# Reading a Nanobody Interface on UbiE, One Swap at a Time

Picture a tryptophan on the surface of an enzyme, with a histidine on one side and a leucine on the other. It offers a binder a broad aromatic face, while a nearby helix presents a cluster of arginines. What should a nanobody place against each?

The enzyme is UbiE from Marininema, a C-methylase of ubiquinone and menaquinone biosynthesis; the chain shown may be one domain of it. Structures and outcomes alike are computed here, and no affinity has been measured.

Target sequence: MQLFNDHKALRNYMERRGRDDNPNKVLEGPVMSQLIGAVEGLDILDLGCGDAGVGRKMIQQGCRSYTGLEGAPRMAEKAREGLAGTRGQLVETDITEWDYPEDQFDLVISSLVFHYIEEMPQLLKKVYRTLKPGGRLIFSVEHPIVTSCFKGYGTEISQRHEDWRVDDYFYTGERVKHWLGNDVRIFHHTVEEWFLMVQKANFTVDSLRESCPEKRHFSSEKEYRRRMRVPLFLFLKGKK

Starting nanobody: EVQLVESGGGLVQAGGSLRLSCVASGITLGFLGTAWYRQPPGNERDWVATIYNGETNYADSVKGRFTVSRDNAKNTLYLQMNSLEPEDTATYYCWDEADRIWGQGTLVTVSS

This is the structural model for those sequences.
């Protein structure tokens, strides 16, 4: 199986390159890859594509076209460099402001972007219209048990937390997350609300996943056990 | 047992240098990123410096004077503090994002 060989090779390279494993590579990436599946011949739209590393891989895997949207100027420049010499296209834009073409894509993906979007139902309607019949939307967000409450973590002075705090879960809407020196607005939704928003945009939801760690992606048993405590990411797959 | 232990604080004159360490046990430090914060006497805890995916970021007040680094083999985060000013007086804490855990803090006092 070519997929299993690729996963083993990737794990070996990660072990050689050091100890700074990115959870996007060991928790988010594997689940997204499983949900996406084969990309040969597909027209793909990537919302919030970052440096377009995923797009470059999809082009190498034989997608028909790849369009990445990225609103951050420095990251968009990295994406252009990463796509140089390929058929990949980078559009530097806010994903909520782009003039989405109708009926053009087989697959829309978005990794860890949608929880920043205030008017999520409106964006989902644009995504529905831009997909061909039978097309798919696949996305990941920070998990609702992570986004529900940030109170106390930035103000506690001395105590270690053995437990993960989940509070205000059903008070959906804006949160301010202090993430590594930045105050970032995010929009908390329950698991049910994510599911229902996708349905209300006329998708059939055919998969819901959580970032359950797989032991084969971890070199340390301690780290694997720490990731088994809470799900960090939620995934949905919708069909048109 | 999961803990973060800071060390290296102390009394130093303005213009001096200190190096802080944060040793983690029971977790792998910095899985979703790790950072230094400080709490000046009578004030809220302020962000100082971050390291994540090999990238570093600094608060404007310490940029050019402080350097954050880590040693993965020792599971340790460092903060090199140069050209210290009295305004740098604070208890310094390390933070791990993936497990949402603080260390106990180490006091730095900068005398004029």
């Amino acid at each position: 199986m070519q997929l299993f060989n690729d996963h083993k090779a990737l794990r070996n390279y990660m072990e050689r390159r050091g100890r700074d494993d990115n959870p996007n590579k060991v928790l988010e990436g594997p689940v997204m890859s499983q949900l996406i599946g084969a990309v040969e011949g597909l027209d793909i739209l990537d919302l919030g594509c970052g440096d377009a590393g995923v797009g470059r891989k999809m082009i190498q895997q034989g997608c028909r076209s790849y369009t990445g949207l990225e609103g951050a100027p420095r990251m968009a420049e990295k994406a252009r460099e990463g796509l140089a010499g390929t058929r990949g296209q980078l559009v530097e834009t806010d994903i909520t402001e782009w003039d989405y073409p109708e009926d053009q894509f087989d697959l829309v993906i978005s990794s860890l972007v949608f929880h920043y979007i205030e008017e999520m139902p409106q964006l989902l309607k644009k995504v529905y219209r831009t997909l061909k019949p039978g097309g798919r939307l696949i996305f990941s967000v920070e998990h609702p048990i992570v986004t529900s409450c940030f109170k106390g973590y930035g103000t506690e002075i001395s105590q270690r937390h053995e437990d993960w705090r989940v509070d205000d879960y059903f008070y959906t809407g804006e949160r301010v997350k202090h993430w590594l020196g930045n105050d970032v607005r995010i929009f908390h939704h329950t698991v049910e609300e994510w599911f229902l928003m996708v349905q209300k945009a006329n998708f059939t939801v055919d998969s819901l996943r959580e970032s359950c760690p797989e032991k084969r992606h971890f070199s340390s048993e301690k780290e694997y056990r720490r990731r088994m405590r809470v799900p960090l990411f939620l995934f949905l797959k919708g069909k048109k | 047992e999961v803990q973060l232990v800071e060390s290296g604080g102390g009394l130093v004159q303005a213009g001096g240098s200190l190096r802080l360490s944060c040793v983690a046990s029971g977790i792998t430090l910095g899985f979703l990123g790790t950072a230094w914060y400080r709490q000046p006497p009578g004030n809220e805890r302020d962000w100082v410096a971050t390291i994540y995916n090999g990238e570093t970021n600094y608060a404007d007040s310490v940029k050019g004077r402080f350097t954050v680094s880590r040693d993965n083999a020792k599971n340790t985060l460092y903060l090199q503090m140069n050209s210290l000013e009295p305004e740098d007086t604070a208890t310094y804490y390390c933070w791990d994002e993936a497990d949402r855990i603080w260390g106990q803090g180490t006091l730095v006092t900068v005398s004029s």

Residues are numbered sequentially along each chain, so nanobody positions may differ from standard antibody schemes. The tryptophan is target Trp179, and the arginines include target Arg226 and Arg227. Each round tests swaps on the incumbent, the best design so far. Try to answer before reading on.

## 1. Asn53 to Asp with Asp99 to Lys

Binder Asn53, in CDR2, only grazes target Asn22. Binder Asp99, in CDR3, forms salt bridges with target Arg226, Arg227 and Arg229. Would swapping Asn53 to Asp and Asp99 to Lys be considered an affinity-maturing change?

Prediction: No, the pair erodes affinity, by a large margin. The incumbent stays. No reliable placement emerges for the variant, so its new contacts cannot be read. Lysine probably repels the arginines that aspartate attracts, though this round cannot separate the two swaps.

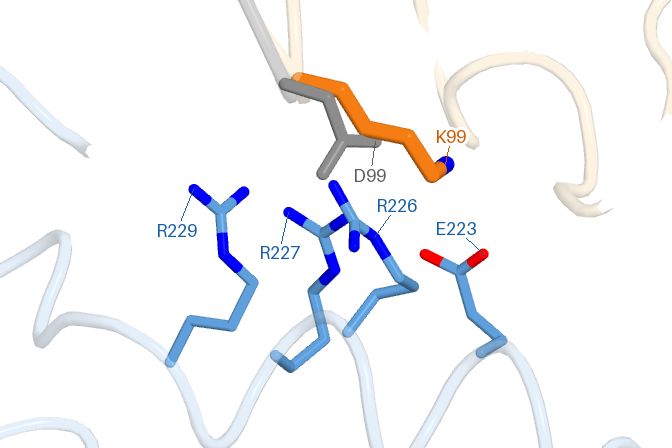
Asp99 to Lys, with the old side chain in gray, the new one in orange and target Glu223, Arg226, Arg227 and Arg229 in blue, the variant laid onto the earlier design's pose. In every panel, a dashed line is a polar contact in that particular model; a bond that most other predictions lack is treated as absent in the text.

## 2. Phe31 to Trp

Binder Phe31, in CDR1, nestles against target Pro23, Val26, Leu27, Glu223 and Arg227. Relative to the incumbent, would Phe31 to Trp be expected to raise or lower binding?

Prediction: Lower it, most likely. The incumbent stays. The computation finds no trustworthy pose with Trp31. Tryptophan keeps the aromatic character but is larger, so lack of room is a plausible cause.

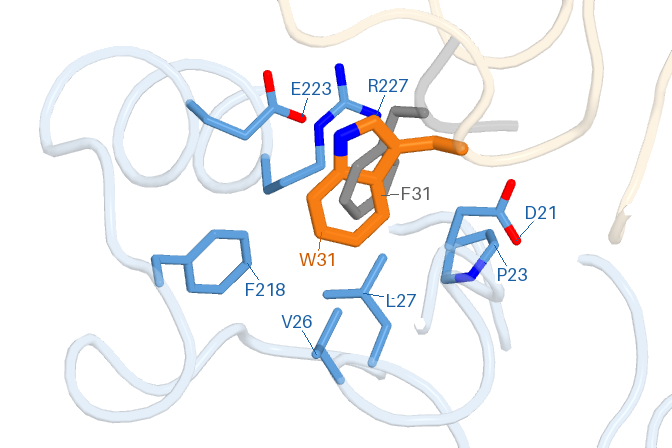
Phe31 to Trp, shown with target Asp21, Pro23, Val26, Leu27, Phe218, Glu223 and Arg227.

## 3. Glu55 to Thr

Binder Glu55, in CDR2, comes only lightly near target Lys78. In terms of binding, is the Glu55 to Thr variant an improvement or a regression?

Prediction: An improvement. Thr55 is carried forward in the new incumbent. The new residue merely brushes target Met75, but the whole pose shifts: binder Phe31 now reaches target Asn24 and Leu232 while leaving Glu223, and binder Leu32 meets target Glu142. The benefit may come from that shift, since Thr55 itself touches so little.

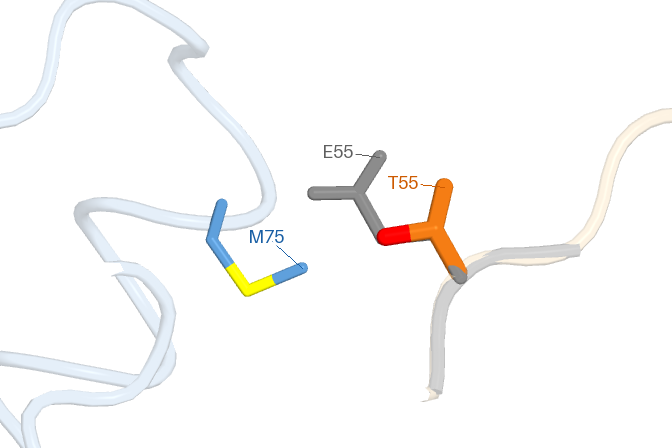
Glu55 to Thr beside target Met75, with the old binder laid onto the new pose.

## 4. Gly30 to Met with Leu32 to Pro

Both positions lie in CDR1. Binder Gly30 lightly touches target Pro23 and Asn24. Binder Leu32 packs against target Glu142, Val146 and Phe233, and its backbone hydrogen-bonds to target Trp179. Is the variant with Gly30 to Met and Leu32 to Pro worse at binding the target than the incumbent?

Prediction: Yes, it is much worse. The incumbent stays. The variant yields no dependable pose. Methionine adds bulk where glycine had none, and proline is more rigid than leucine; either could disturb the loop, and the round does not say which matters.

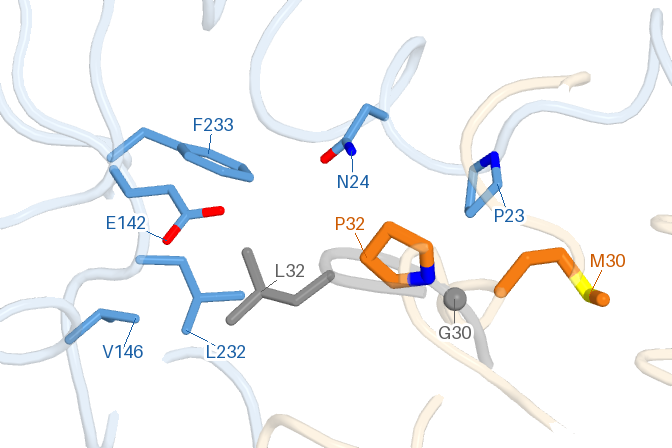
Leu32 to Pro and Gly30 to Met, shown with target Pro23, Asn24, Glu142, Val146, Leu232 and Phe233, the variant laid onto the earlier design's pose.

## 5. Gly26 to Leu with Gly33 to Ala

Two more CDR1 positions. Binder Gly26 sits lightly near target Lys222, Glu223 and Arg226, and binder Gly33 lightly near target Trp179 and Leu180. Would swapping Gly26 to Leu and Gly33 to Ala be considered affinity-maturing?

Prediction: Yes, the pair matures affinity. Leu26 and Ala33 are both carried forward. Leu26 now packs against target Lys222, while Ala33 keeps its light touch. Elsewhere, the backbone of binder Thr28 bonds to target Glu223, binder Tyr37 packs on target His178, and binder Tyr52 hydrogen-bonds to target Glu142; binder Thr50 loses target Leu180. Leucine likely helps by supplying a side chain where glycine had none, but the swaps are untested apart.

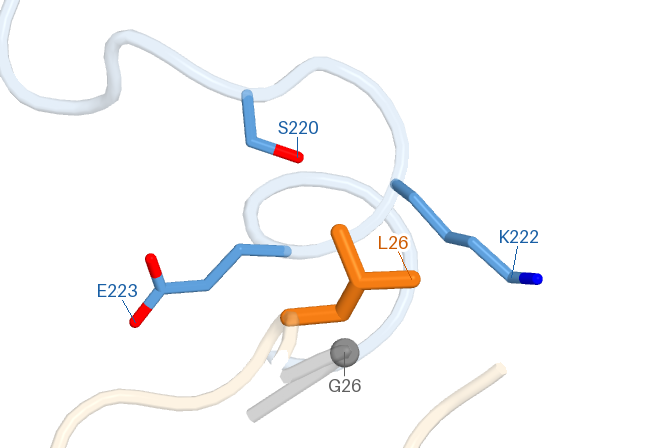
Gly26 to Leu, shown with target Ser220, Lys222 and Glu223.

## 6. Asp99 to Gln

Back to CDR3. Binder Asp99 now packs on target Arg226 and forms salt bridges with Arg226 and Arg227. Relative to the incumbent, would Asp99 to Gln be expected to raise or lower binding?

Prediction: Lower it, most likely, and by a lot. The incumbent stays. No firm pose remains to inspect. Glutamine is polar but uncharged, so it cannot form those salt bridges, which probably explains the fall.

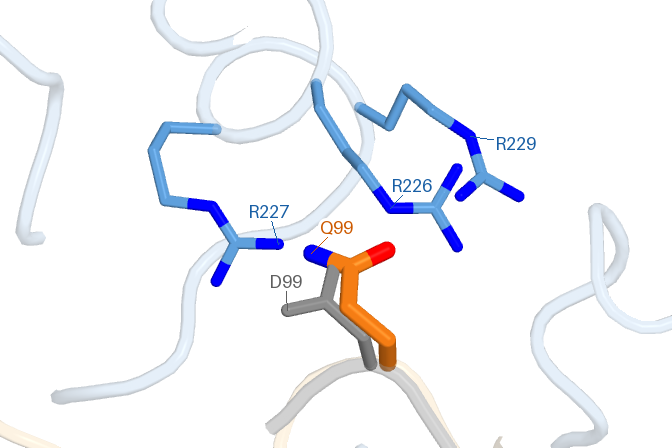
Asp99 to Gln, shown with target Arg226, Arg227 and Arg229, the variant laid onto the earlier design's pose.

## 7. Leu29 to Val with Asn57 to Ile

Binder Leu29, in CDR1, grazes target Pro23. Binder Asn57, in CDR2, packs on target Leu180. In terms of binding, is the variant with Leu29 to Val and Asn57 to Ile an improvement or a regression?

Prediction: A regression, and a large one. The incumbent stays. The variant's placement is too uncertain to give contacts. The old contacts are modest and do not explain so large a drop, nor can it be assigned to either swap.

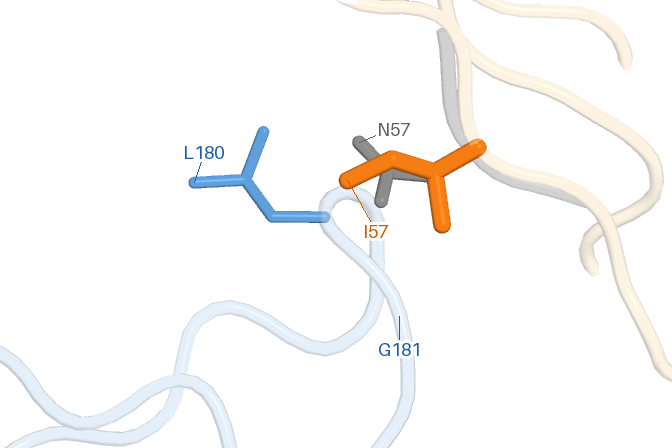
Asn57 to Ile, shown with target Leu180 and Gly181, the variant laid onto the earlier design's pose.

## 8. Leu26 to Thr with Thr28 to Ile

Binder Leu26 packs on target Lys222. Its CDR1 neighbor Thr28 hydrogen-bonds to target Glu223 through both backbone and side chain. Is the variant with Leu26 to Thr and Thr28 to Ile worse at binding the target than the incumbent?

Prediction: Yes, far worse. The incumbent stays. Again, no pose can be trusted. Isoleucine's side chain cannot hydrogen-bond to Glu223, a likely contributor, although the shorter residue at position 26 may matter too.

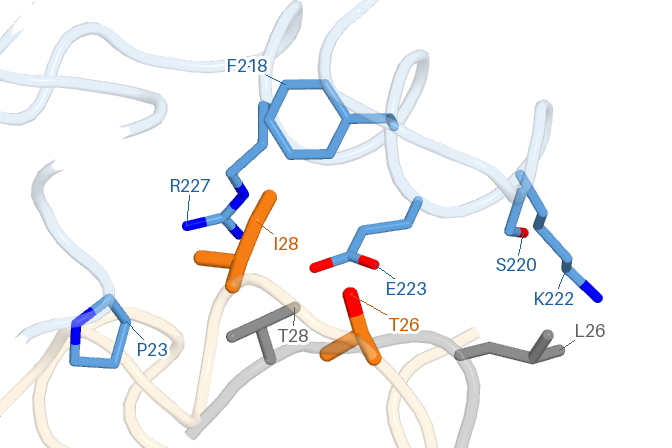
Thr28 to Ile and Leu26 to Thr, shown with target Pro23, Phe218, Ser220, Lys222, Glu223 and Arg227, the variant laid onto the earlier design's pose.

## 9. Gly30 to Ser with Gly54 to Ile

Binder Gly30, in CDR1, lightly touches target Pro23 and Asn24; binder Gly54, in CDR2, has no lasting target contact. Would swapping Gly30 to Ser and Gly54 to Ile be considered affinity-maturing?

Prediction: No, the pair erodes affinity. The incumbent stays. Locally, things look good: Ser30 hydrogen-bonds to the backbone of target Pro23 and packs on it, and Ile54 packs on target Met75. But binder Phe31 loses target Phe218, binder Arg45 loses Ile157, and binder Asn72 loses its hydrogen bond to the backbone of Asp21. Those distant losses may outweigh the local gains.

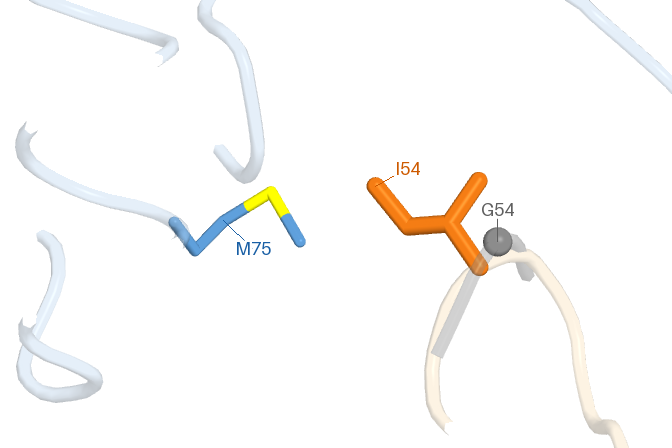
Gly54 to Ile beside target Met75.

## 10. Tyr52 to Lys with Trp95 to Gly

Binder Tyr52, in CDR2, hydrogen-bonds to target Glu142 and packs on Leu180. Binder Trp95, in CDR3, packs on target Gly154 and Trp179. Relative to the incumbent, would Tyr52 to Lys and Trp95 to Gly be expected to raise or lower binding?

Prediction: Lower it, most likely, and steeply. The incumbent stays. No solid pose survives. Lysine's charge could suit Glu142, but the pair removes two aromatic side chains from the interface, a probable cause of the loss.

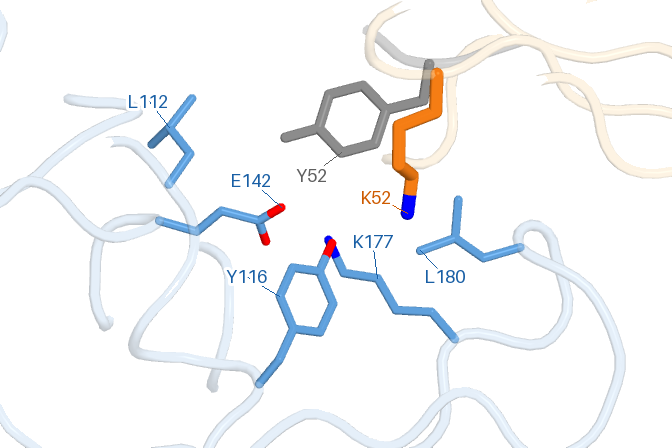
Tyr52 to Lys, shown with target Leu112, Tyr116, Glu142, Lys177 and Leu180, the variant laid onto the earlier design's pose.

## 11. Arg100 to Ile

Binder Arg100, in CDR3, packs on target Trp164. In terms of binding, is the Arg100 to Ile variant an improvement or a regression?

Prediction: Neither; it performs on par. The incumbent stays, with Arg100. Ile100 packs on target Tyr153 as well as Trp164, and binder Glu97 no longer sits close to the like-charged target Glu142. Packing on Trp164 apparently does not require arginine's charge.

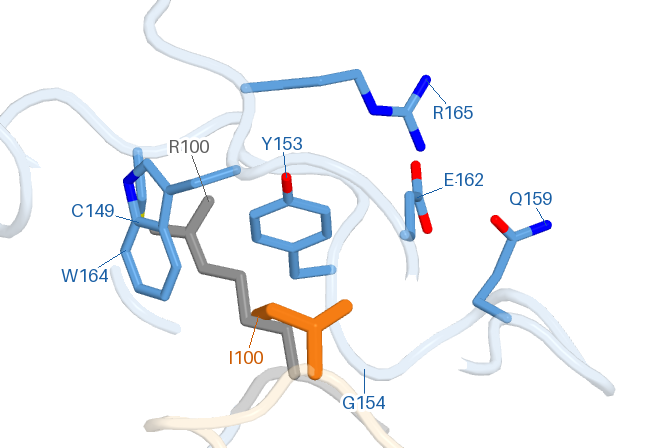
Arg100 to Ile, shown with target Cys149, Tyr153, Gly154, Gln159, Glu162, Trp164 and Arg165.

## 12. Phe31 to Ile with Arg100 to Gln

In the incumbent, binder Phe31 packs on target Pro23, Asn24, Val26, Leu27, Phe218, Arg227 and Leu232, and its backbone bonds to Asn24. Binder Arg100 still packs on target Trp164. Is the variant with Phe31 to Ile and Arg100 to Gln worse at binding the target than the incumbent?

Prediction: No, it is better. Ile31 and Gln100 are carried forward. Ile31 keeps fewer partners, target Leu27 and Phe233, while Gln100 packs on Tyr153 and Trp164. Binder Thr50 regains target Leu180, Tyr52 packs on Glu142, and Asn57 trades its packing on Leu180 for a hydrogen bond to Asp183; binder Trp95 loses Gly154. The gain may reflect this wider rearrangement, and the swaps cannot be credited separately.

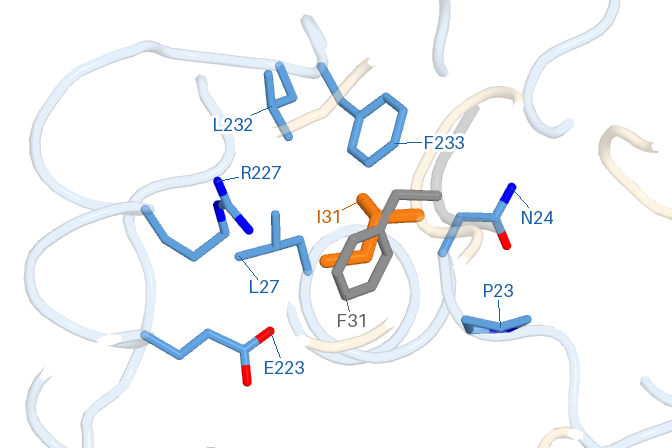
Phe31 to Ile, shown with target Pro23, Asn24, Leu27, Glu223, Arg227, Leu232 and Phe233.

## 13. Asp99 to Trp

Binder Asp99 packs on target Arg226, bonds to it through its backbone, and forms salt bridges with Arg226 and Arg227. Would Asp99 to Trp be considered affinity-maturing?

Prediction: No, it erodes affinity severely. The incumbent stays. The variant has no convincing pose. Tryptophan is bulky and carries no negative charge, so it likely cannot replace aspartate between these arginines.

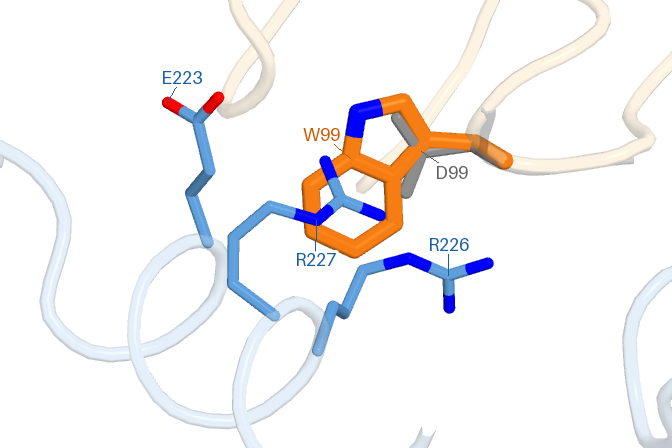
Asp99 to Trp, shown with target Glu223, Arg226 and Arg227, the variant laid onto the earlier design's pose.

## 14. Asn53 to Ser with Ile101 to Arg

Binder Asn53, in CDR2, grazes target Asn24; binder Ile101, in CDR3, has no steady target contact. Relative to the incumbent, would Asn53 to Ser and Ile101 to Arg be expected to raise or lower binding?

Prediction: Lower it, most likely. The incumbent stays. Ser53 only brushes target Met75, while Arg101 lies near target Arg226. Binder Asn57 regains target Leu180 but loses its bond to Asp183, Thr50 loses Leu180, and Asp99 loses its backbone bond to Arg226. Repulsion between like charges is a plausible factor.

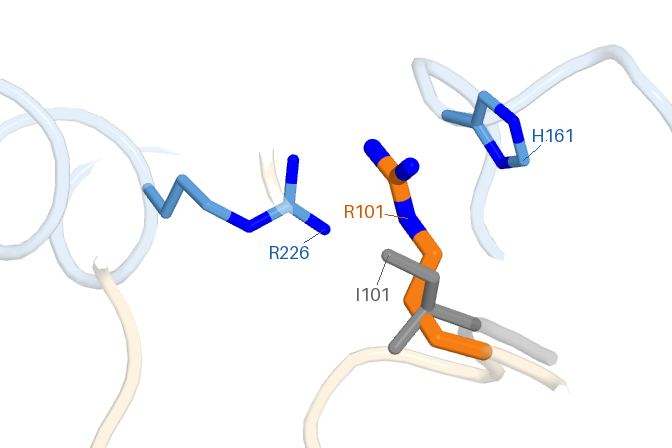
Ile101 to Arg, shown with target His161 and Arg226.

## 15. Thr50 to Asp with Tyr58 to Phe

Both positions are in CDR2. The side chain of binder Thr50 hydrogen-bonds to the backbone of target Trp179, and the residue packs on Trp179 and Leu180. Binder Tyr58 has no steady contact. In terms of binding, is the variant with Thr50 to Asp and Tyr58 to Phe an improvement or a regression?

Prediction: A regression, and a large one. The incumbent stays. Asp50 keeps only Leu180, and Phe58 still touches nothing steadily. Binder Trp47 loses its packing and hydrogen bond at Trp179, and Asn57 its bond to the backbone of Leu180, despite new contacts from binder Ile31, Ala33 and Tyr37. A charged side chain probably suits this largely nonpolar spot poorly.

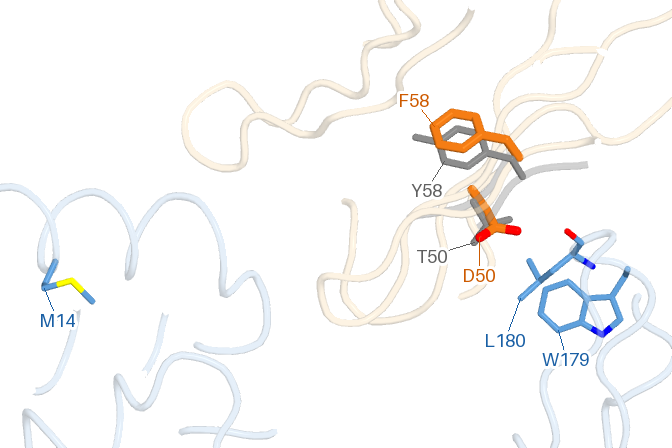
Thr50 to Asp and Tyr58 to Phe, shown with target Met14, Trp179 and Leu180.

## 16. Leu29 to Phe with Gly54 to Ser

Binder Leu29, in CDR1, lightly touches target Pro23, and binder Gly54, in CDR2, lightly touches target Met75. Is the variant with Leu29 to Phe and Gly54 to Ser worse at binding the target than the incumbent?

Prediction: Yes, it is far worse. The incumbent stays. Phe29 still just grazes Pro23, and Ser54 has no steady contact. The pose shifts: binder Tyr37 loses target Trp179, Thr50 loses Leu180, and Asn57 exchanges its bond to Asp183 for packing on Leu180. These losses may account for the drop, but not for which swap triggers it.

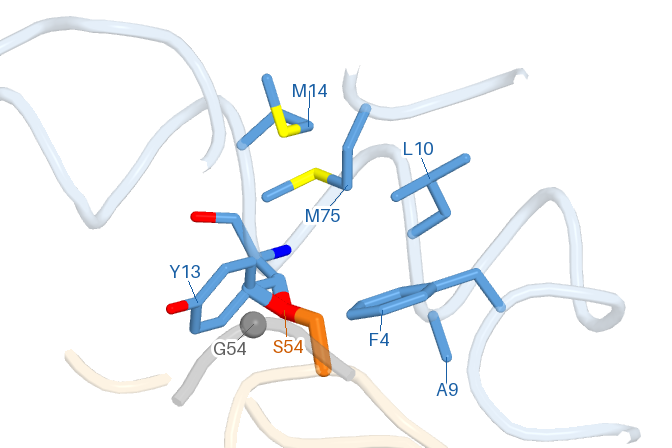
Gly54 to Ser, shown with target Phe4, Ala9, Leu10, Tyr13, Met14 and Met75.

## The design that remains

The overall best is the incumbent from round 12. It carries Leu26, Ile31, Ala33, Thr55 and Gln100, and is predicted to bind far better than the starting nanobody.

Final nanobody: EVQLVESGGGLVQAGGSLRLSCVASLITLGILATAWYRQPPGNERDWVATIYNGTTNYADSVKGRFTVSRDNAKNTLYLQMNSLEPEDTATYYCWDEADQIWGQGTLVTVSS

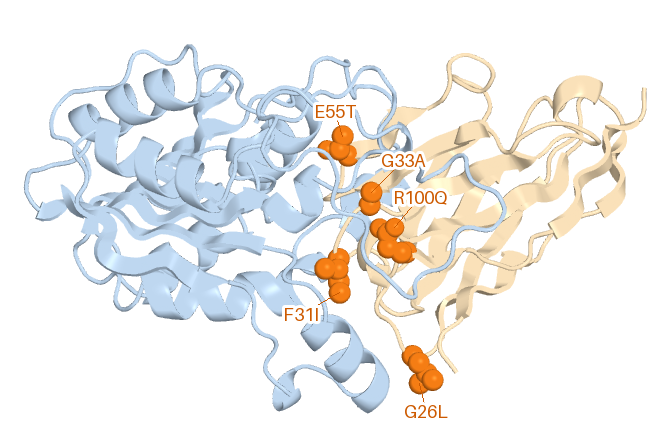
The whole final complex, with the target in pale blue, the binder in pale orange and the side chains that differ from the start as orange spheres.

## What this target wants from a binder

The predictions most clearly favor a negative charge facing target Arg226 and Arg227. Binder Asp99 supplies it, and Gln or Trp alone each brings a large predicted loss; Lys does too, alongside another swap. Avoid adding positive charge nearby, as the Arg101 pair cautions.

Around target Trp179 and Leu180, the modelled interface uses binder Tyr37, Trp47, Thr50 and Trp95. Aromatic residues and a small polar one appear to suit it; the Asp50 pair warns against charge. Binder Tyr52 adds a hydrogen bond to target Glu142, and losing it together with Trp95 is costly.

In CDR1, a medium-sized nonpolar residue at position 31 seems to suit target Leu27 and Phe233, whereas Trp is disfavored. Leu26 and Thr28 look worth keeping, though their evidence comes from paired swaps. Position 100 is more forgiving: Ile matches Arg, and Gln appears in a better pair, all packing on target Trp164.

Finally, be wary of altering binder Leu29, Gly30, Asn53, Gly54 or Asn57. Every pair that touches them is predicted to do worse, even when a new local contact looks attractive, though none of these swaps is tested alone.